# Reading a nanobody interface with nucleoredoxin-like protein 2

The starting design is a nanobody that meets nucleoredoxin-like protein 2 from Limulus polyphemus with all three CDR loops and a little framework. Every structure and binding effect here is a prediction, with no experiment behind it.

Target sequence: MELIKETKLIKRDKSEVEAKEFLRNKDLVGFFFGNRSCPWCLGFTSYLDDIYLKLQKQGASFEVVLISSDDKEEAMFGYMDQMEIGWPAIPFNSDVRQKLIQLYDVQAIPALIVVKKDGTVVTKDGVEELEEKEVEAFSEWSR

Starting nanobody: EVQLVESGGGVVQPGGSLRLSCVASRIMSKNTMVAWYRQTPGNQRDWLATISGERHRVYADSVKGRFTVSRDNAKNTVYLQMNSLRPEDTALYYCRDYFSQYWGQGTLVTVSS

Structure prediction before any mutation:
């Protein structure tokens, strides 16, 4: 959480928000690691966004941030547009992308790392847990 | 480990249709991601489509509008419906789930010109 608080987040329309403000008072944050060239990332992103929208409709205190491993900025935005992602990304030029990969030891994508607002890791297996539990994964993460 | 077995390949004329099946050796989660690929001799496997959950489907541009991926969880099966087939669709077709580390034998589709 400390790594991200000082950065801006960027939405698919290229508007920016301060990470500190975007994540203010959110109980859980999901860091989603993916890229446009990974077929599994494409499939999971669509599923994740559907679950996220259901959770938002239910008033869940949960936000998602994309950490792209695309090799070009236009590929990152192309991915966000293609998948119609409603959640922001770490800016392409930010060194925070690599710092988060290293911090959470992300070795394969897609990966979904769920953390509490204080930075405590709730799970590193968010992809599998969403596939098994759907919206109920949030209830288990919140305990 | 889940093993996936491909079937339903055959010989079809251009413009024809064919439905491939991908049957799992054990019950998969209803939301397990499954992807279809194809391969011609001497080339890498090309990704075609991925299904995630009941309705989340993504396609490669080369097959969008012609191929449809679907699942029947009661039969533990994922399908690839191929329409408007072309000679360049001739290939060995494979399915793979998200957790699999192995390729099956595949199923051969031949579109005669």
């Amino acid at each position: 959480m400390e790594l991200i608080k000082e950065t801006k987040l960027i939405k698919r329309d290229k508007s920016e928000v301060e990470a500190k403000e975007f994540l203010r008072n959110k109980d859980l944050v999901g860091f989603f690691f993916g890229n446009r060239s990974c077929p599994w990332c494409l499939g999971f992103t669509s599923y994740l966004d559907d679950i996220y929208l259901k959770l938002q409709k239910q008033g869940a205190s949960f936000e998602v941030v994309l950490i792209s491993s695309d090799d070009k900025e236009e590929a990152m935005f192309g991915y966000m547009d293609q998948m119609e992602i409603g959640w922001p990304a770490i800016p392409f030029n930010s060194d925070v992308r690599q710092k988060l990969i290293q911090l959470y030891d992300v070795q394969a994508i897609p990966a979904l790392i769920v953390v509490k607002k204080d930075g405590t890791v709730v799970t590193k297996d968010g992809v599998e847990e969403l596939e098994e539990k759907e919206v109920e994964a949030f209830s288990e993460w919140s305990r | 480990e889940v093993q996936l077995v491909e079937s339903g390949g055959g010989v079809v004329q251009p413009g024809g249709s064919l439905r491939l099946s991908c049957v799992a050796s054990r019950i998969m989660s209803k939301n397990t991601m499954v992807a279809w690929y194809r391969q011609t001799p001497g080339n890498q496997r090309d990704w075609l489509a991925t299904i995630s959950g009941e309705r989340h489907r993504v396609y490669a541009d080369s097959v969008k509008g012609r191929f449809t991926v679907s699942r029947d969880n009661a039969k533990n099966t994922v399908y690839l419906q191929m329409n408007s087939l072309r000679p360049e669709d001739t290939a060995l077709y494979y399915c793979r789930d998200y957790f699999s580390q192995y390729w099956g034998q595949g199923t051969l589709v031949t579109v005669s010109s």

Numbering is sequential along each chain, without an antibody scheme. The site is mostly helical. The nanobody's M33, A35, R96 and Y98 gather around the target's W40, while its framework W47 rests against the target's P39 and L42. CDR2 follows the target from L42 to D50, and CDR1 and CDR3 reach an acidic stretch from E128 to E134. Each mutant is built on the current lead and compared with it, beginning with this design.

## Around the three loops

What does N31Q do in CDR1?

Result: The mutant comes out behind in the prediction. The binder's N31 hydrogen-bonds to the target's Y47, E134 and the backbone of E131. Glutamine keeps the amide but carries it one carbon farther, probably overshooting those partners. The model cannot place this mutant reliably.

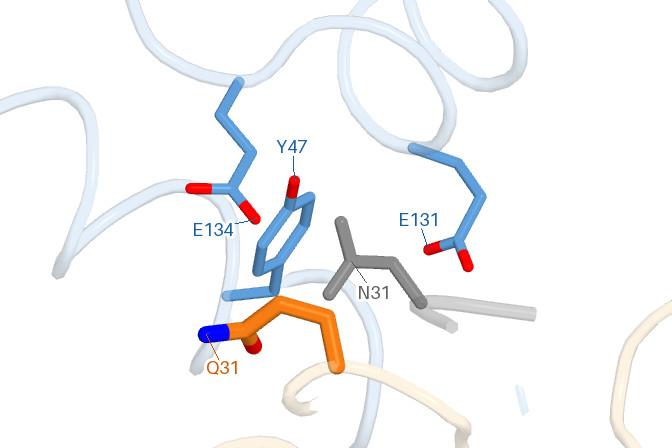
N31Q beside the target's Y47, E131 and E134, with the old side chain gray, the new one orange and target residues blue. The close-ups each come from a single predicted structure, whose polar contacts are dashed; the description keeps to bonds found in a majority of the models.

How does Y98L fare in CDR3?

Result: The modelled interaction gets weaker, and the binding geometry becomes uncertain. The binder's Y98 lies against the target's W40, P110 and V127 and hydrogen-bonds to the P110 backbone. Leucine is hydrophobic too, but may lack the broad, flat face this surface favors.

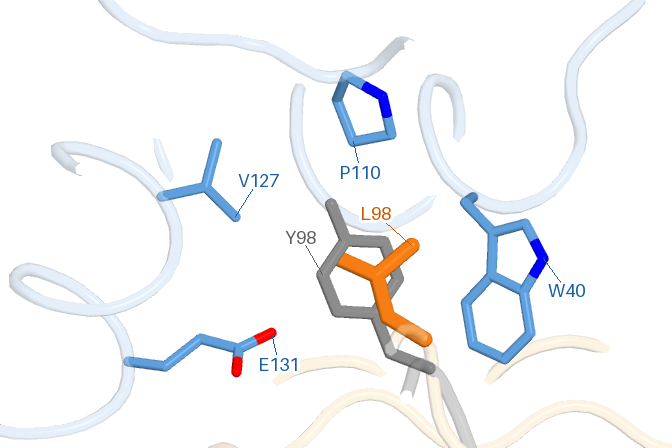
Y98L with the target's W40, P110, V127 and E131.

Moving to CDR2, what about T50N?

Result: This mutant is less likely to bind, by the model. The binder's T50 only grazes the target's P39, W40 and G43. A polar amide plausibly suits that nonpolar patch poorly, though there is no dependable structure to check.

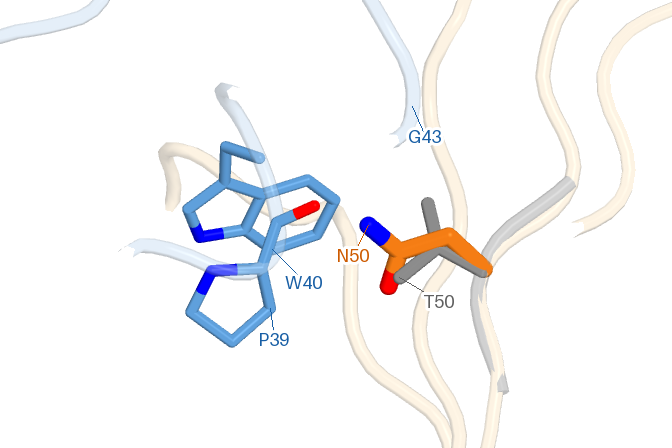
T50N overlaid on the earlier pose, near the target's P39, W40 and G43.

What happens with N31I in CDR1?

Result: It falls behind in the prediction, with no settled placement. Isoleucine's side chain cannot make asparagine's hydrogen bonds, which likely leaves the target's Y47 and E134 short of a polar partner.

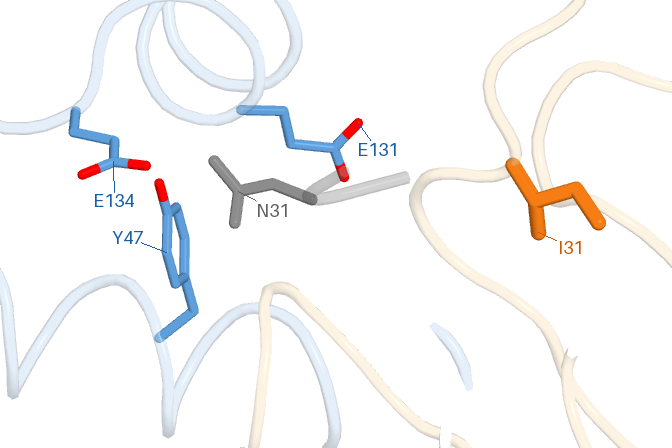
N31I overlaid on the earlier pose, with the target's Y47, E131 and E134.

How does CDR2 respond to G53H?

Result: The modelled interaction weakens. The binder's G53 just brushes the target's Y47. A histidine ring could crowd that tyrosine or strain a turn that needs glycine, but the predicted complex is too uncertain to say which.

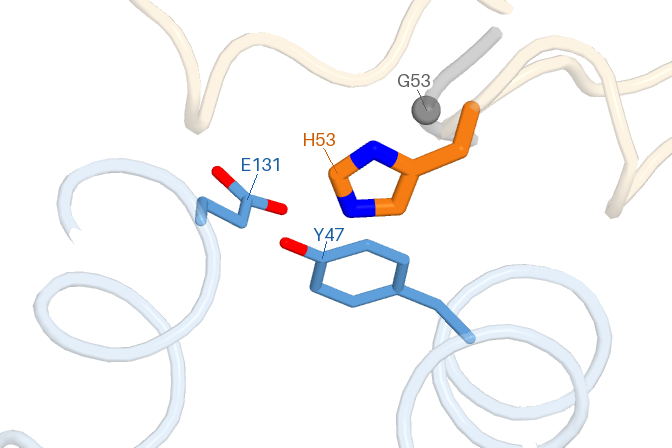
G53H overlaid on the earlier pose, near the target's Y47 and E131.

What follows from the charge reversal R55D in the same loop?

Result: Binding becomes less likely, by the model, and no clear arrangement emerges. The binder's R55 forms a salt bridge with the target's D50, although it also sits near the positive K54. Aspartate would face D50 with a like charge, so repulsion is a reasonable inference.

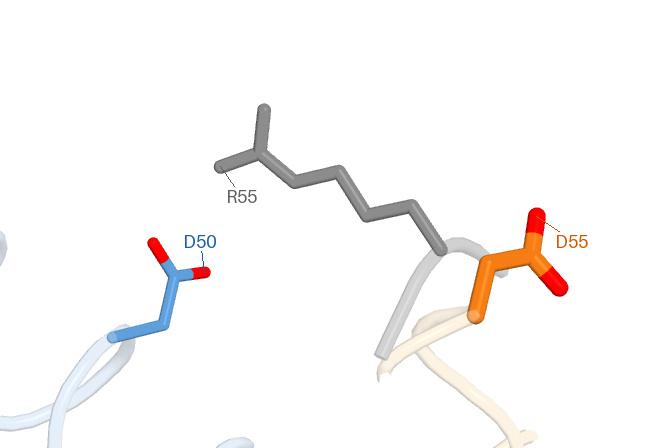
R55D overlaid on the earlier pose, with the target's D50.

Back in CDR1, where does N31W land?

Result: Behind the current lead in the prediction. Asparagine fits closely against the target's Y47 and E131. The much larger indole probably cannot reproduce that fit or its hydrogen bonds, and the mutant's position is unresolved.

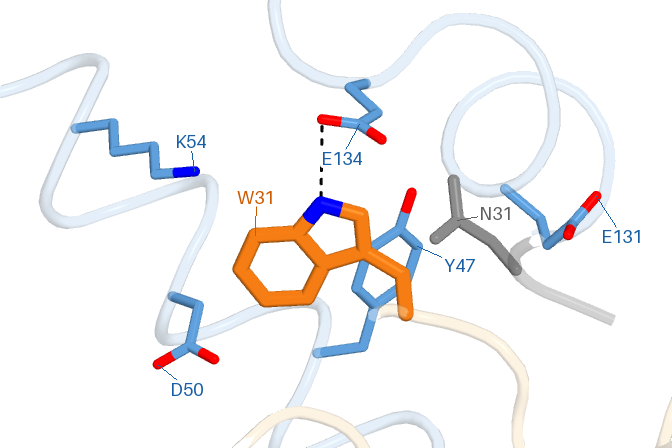
N31W with the target's Y47, D50, K54, E131 and E134.

And K30E, one residue earlier?

Result: The modelled interaction gets weaker. The binder's K30 pairs with the target's E134. Glutamate removes that salt bridge and brings negative charge to an acidic surface, which may be why the model finds no convincing fit.

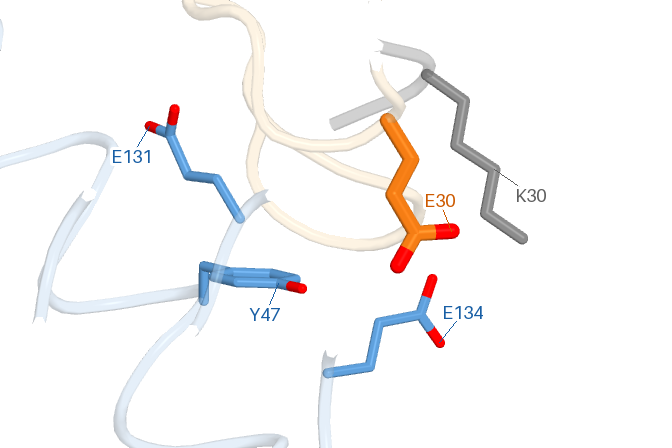
K30E overlaid on the earlier pose, near the target's Y47, E131 and E134.

What does S52D bring to CDR2?

Result: The mutant is less likely to bind, by the model, and its placement is doubtful. The binder's S52 sits against the target's G43, where the helix backbone is exposed. A carboxylate pressed there would presumably lose water without gaining a countercharge.

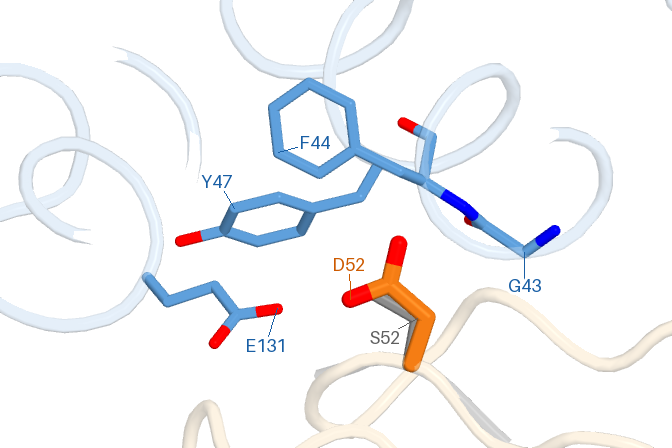
S52D overlaid on the earlier pose, with the target's G43, F44, Y47 and E131.

How does N31Y compare in CDR1?

Result: It comes out behind in the prediction, without a trustworthy complex. Tyrosine can hydrogen-bond, but its hydroxyl lies far beyond asparagine's amide. With glutamine, isoleucine and tryptophan also trailing, the target's Y47, E131 and E134 seem to need both short reach and polarity.

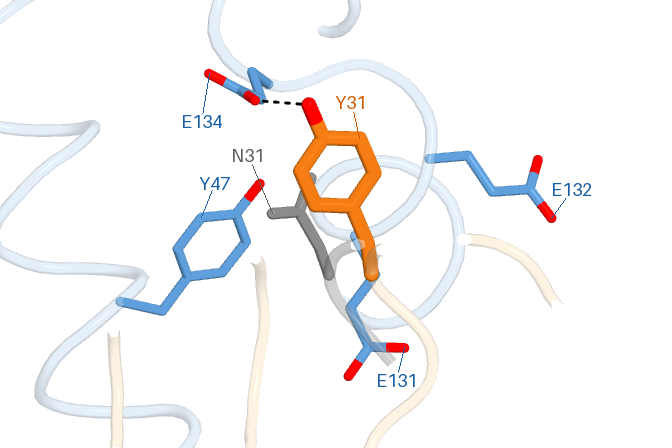
N31Y with the target's Y47, E131, E132 and E134.

What if R55G removes a CDR2 side chain altogether?

Result: The modelled interaction weakens, and the orientation is left in doubt. The bridge to the target's D50 is no longer possible, but glycine may also loosen the loop. This mutant cannot separate the two effects.

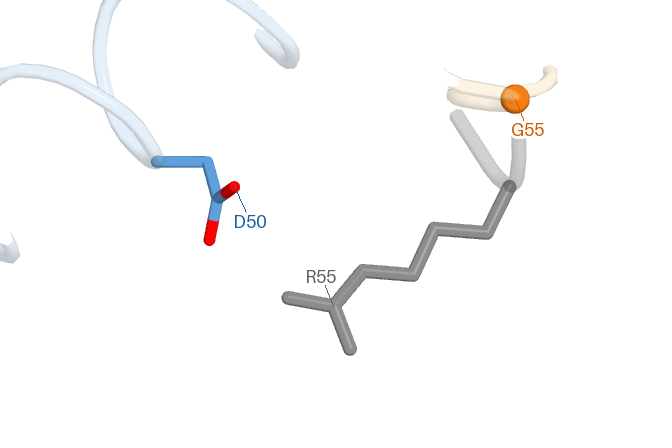
R55G overlaid on the earlier pose, with the target's D50.

## The tryptophan patch and the acidic edge

What is the effect of A35L, at the end of CDR1?

Result: By the model, binding is less likely. The methyl of the binder's A35 already touches the target's W40, so leucine probably overfills the space. No reliable structure is available to confirm the crowding.

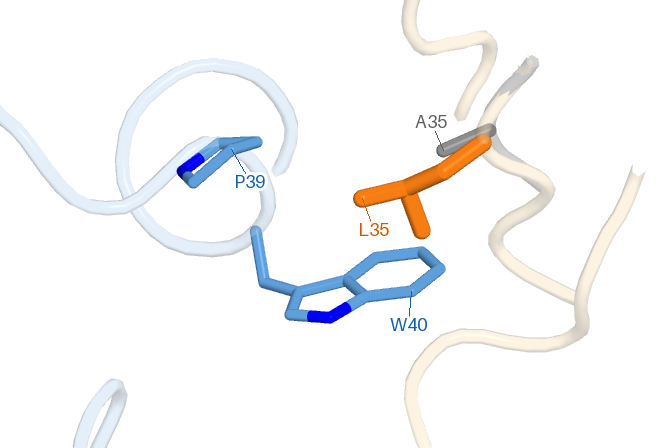
A35L overlaid on the earlier pose, beside the target's P39 and W40.

How does F99R play out in CDR3?

Result: The mutant comes out far ahead in the prediction and becomes the current lead. The binder's F99 simply leans on the target's E128. Arginine keeps that contact and adds salt bridges to the target's E131 and E132, while the binder's M33 loses touch with E131. Matching a cluster of glutamates with a long, positive side chain is the likely source of the gain.

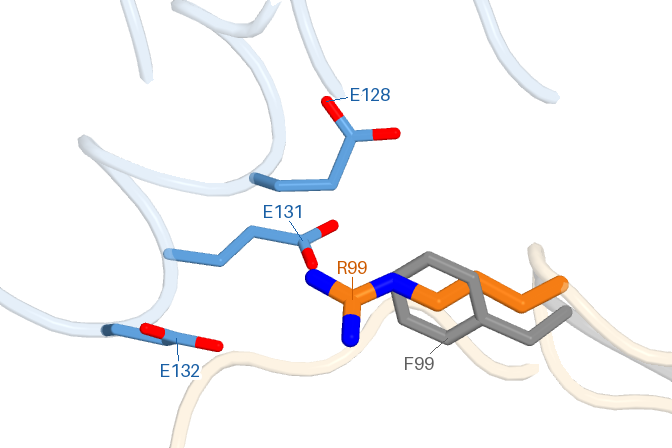
F99R with the target's E128, E131 and E132.

## CDR2 along the target helix

With R99 in place, what does S52V do?

Result: The modelled interaction gets stronger, and V52 is carried forward. In the lead it replaces, the binder's S52 hydrogen-bonds to the backbone of the target's G43. Valine gives up that bond but nestles against both G43 and Y47. The binder's V58 also reaches G43, while its Y98 slips away from the target's V127. Compact nonpolar contact appears to be worth more here than the hydrogen bond.

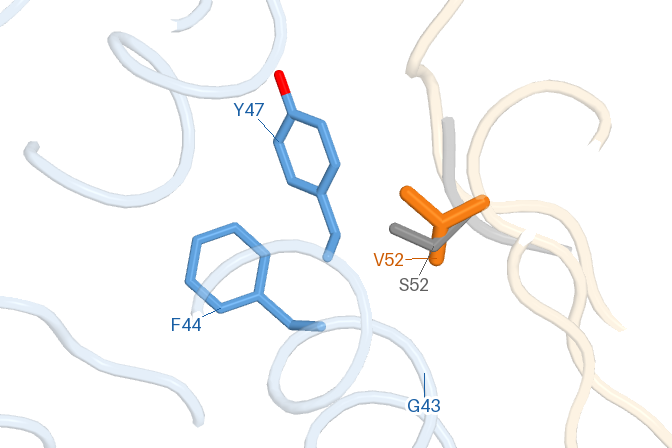
S52V with the target's G43, F44 and Y47.

What becomes of R55T on this background?

Result: It is about level in the prediction, so the current lead keeps R55. Threonine makes no lasting target contact, and the binder's V58 loses the target's G43. Giving up attraction to the target's D50 may be offset by escaping repulsion from its K54. The salt bridge thus looks dispensable here, although aspartate and glycine were tested on a different background.

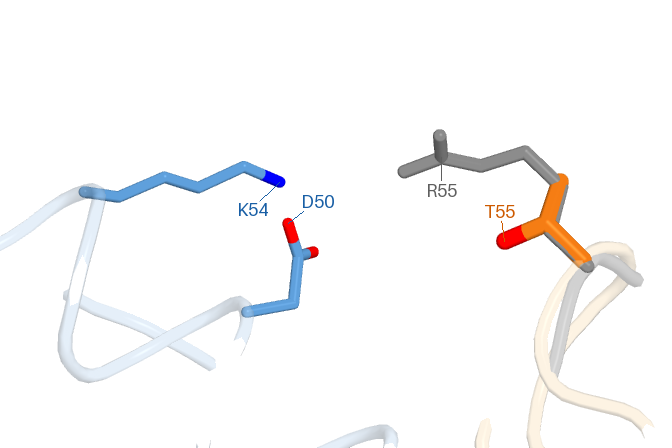
R55T with the target's D50 and K54.

And T50V, at the start of CDR2?

Result: This mutant is more likely to bind, by the model, and takes over as the current lead. The binder's T50 by now rests on the target's W40, and valine engages both W40 and P39. Exchanging a hydroxyl for a methyl preserves the shape, so the gain probably reflects a nonpolar preference, consistent with asparagine's predicted loss.

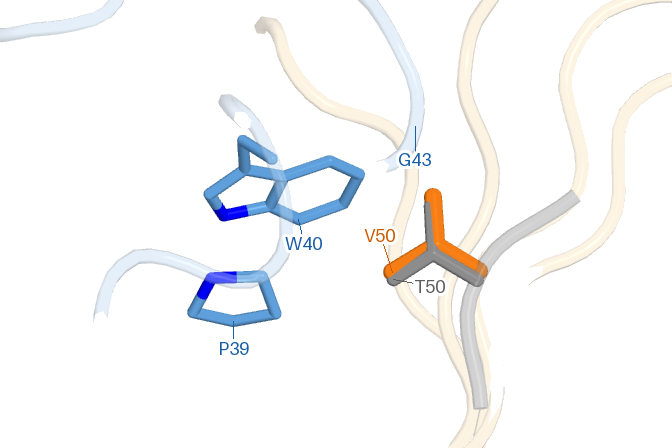
T50V with the target's P39, W40 and G43.

## Hydroxyl groups in CDR3 and CDR1

What does Y98F change?

Result: The modelled interaction stays about the same, and Y98 is retained. Phenylalanine loses the hydrogen bond to the backbone of the target's P110 but still lies against W40 and P110. Set beside leucine in the starting design, this suggests that the ring matters more than the hydroxyl.

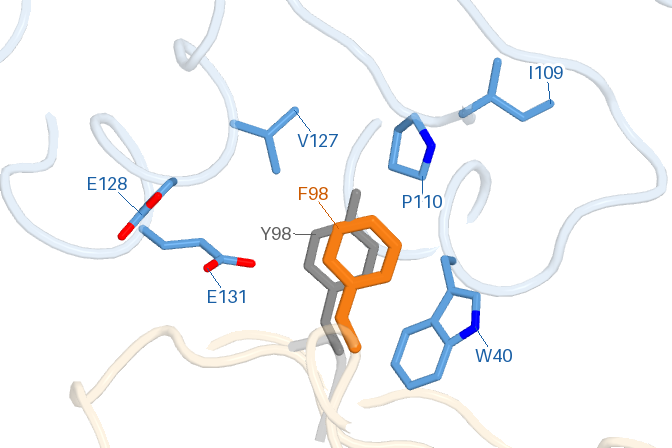
Y98F with the target's W40, I109, P110, V127, E128 and E131.

How does S29N fare in CDR1?

Result: It comes out roughly even in the prediction and is not adopted. In the current lead, the binder's S29 hydrogen-bonds to the backbone of the target's E131. Asparagine only skims E131 and E132, and the binder's M33, which had regained E131, loses it again. The contacts do not explain why these losses cost so little.

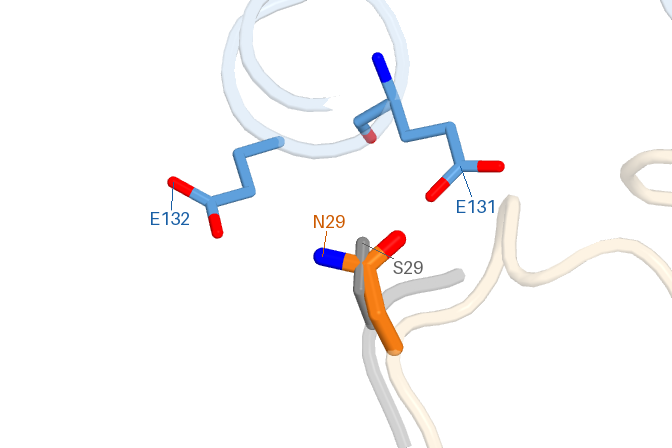
S29N with the target's E131 and E132.

## What the target favors

The best design overall carries T50V/S52V/F99R. It comes out far ahead of the start in the prediction, with a confidently modelled interface.

Final nanobody: EVQLVESGGGVVQPGGSLRLSCVASRIMSKNTMVAWYRQTPGNQRDWLAVIVGERHRVYADSVKGRFTVSRDNAKNTVYLQMNSLRPEDTALYYCRDYRSQYWGQGTLVTVSS

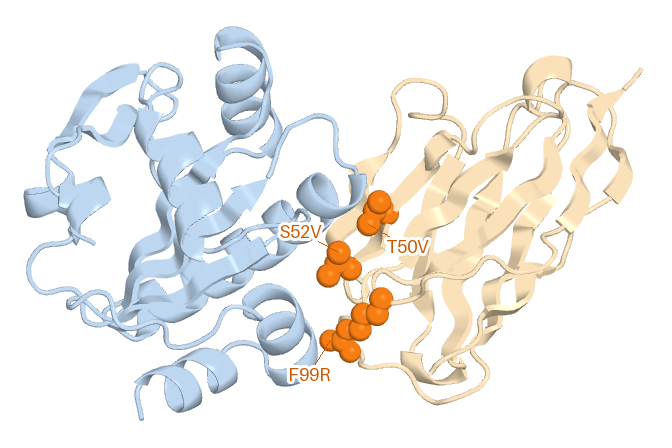
The whole final complex, with the target pale blue, the binder pale orange and side chains that differ from the start as orange spheres.

At the target's acidic edge, the predictions favor positive charge: arginine at binder position 99, which bridges to E131 in the final model, and lysine at 30 opposite E134. Beside them, binder position 31 favors asparagine over every replacement tried.

Around the target's P39, W40, G43 and Y47, they favor closely fitted nonpolar groups: valines at binder positions 50 and 52, a small alanine at 35 and an aromatic ring at 98. The binder's M33, W47, H56 and V58 also contact this face, but go untested. The hydroxyl at binder position 98 and the arginine at 55 look negotiable.

The predictions argue against acidic residues at binder positions 30, 52 and 55, added bulk at 31, 35 and 53, an amide at 50, leucine at 98 and glycine at 55.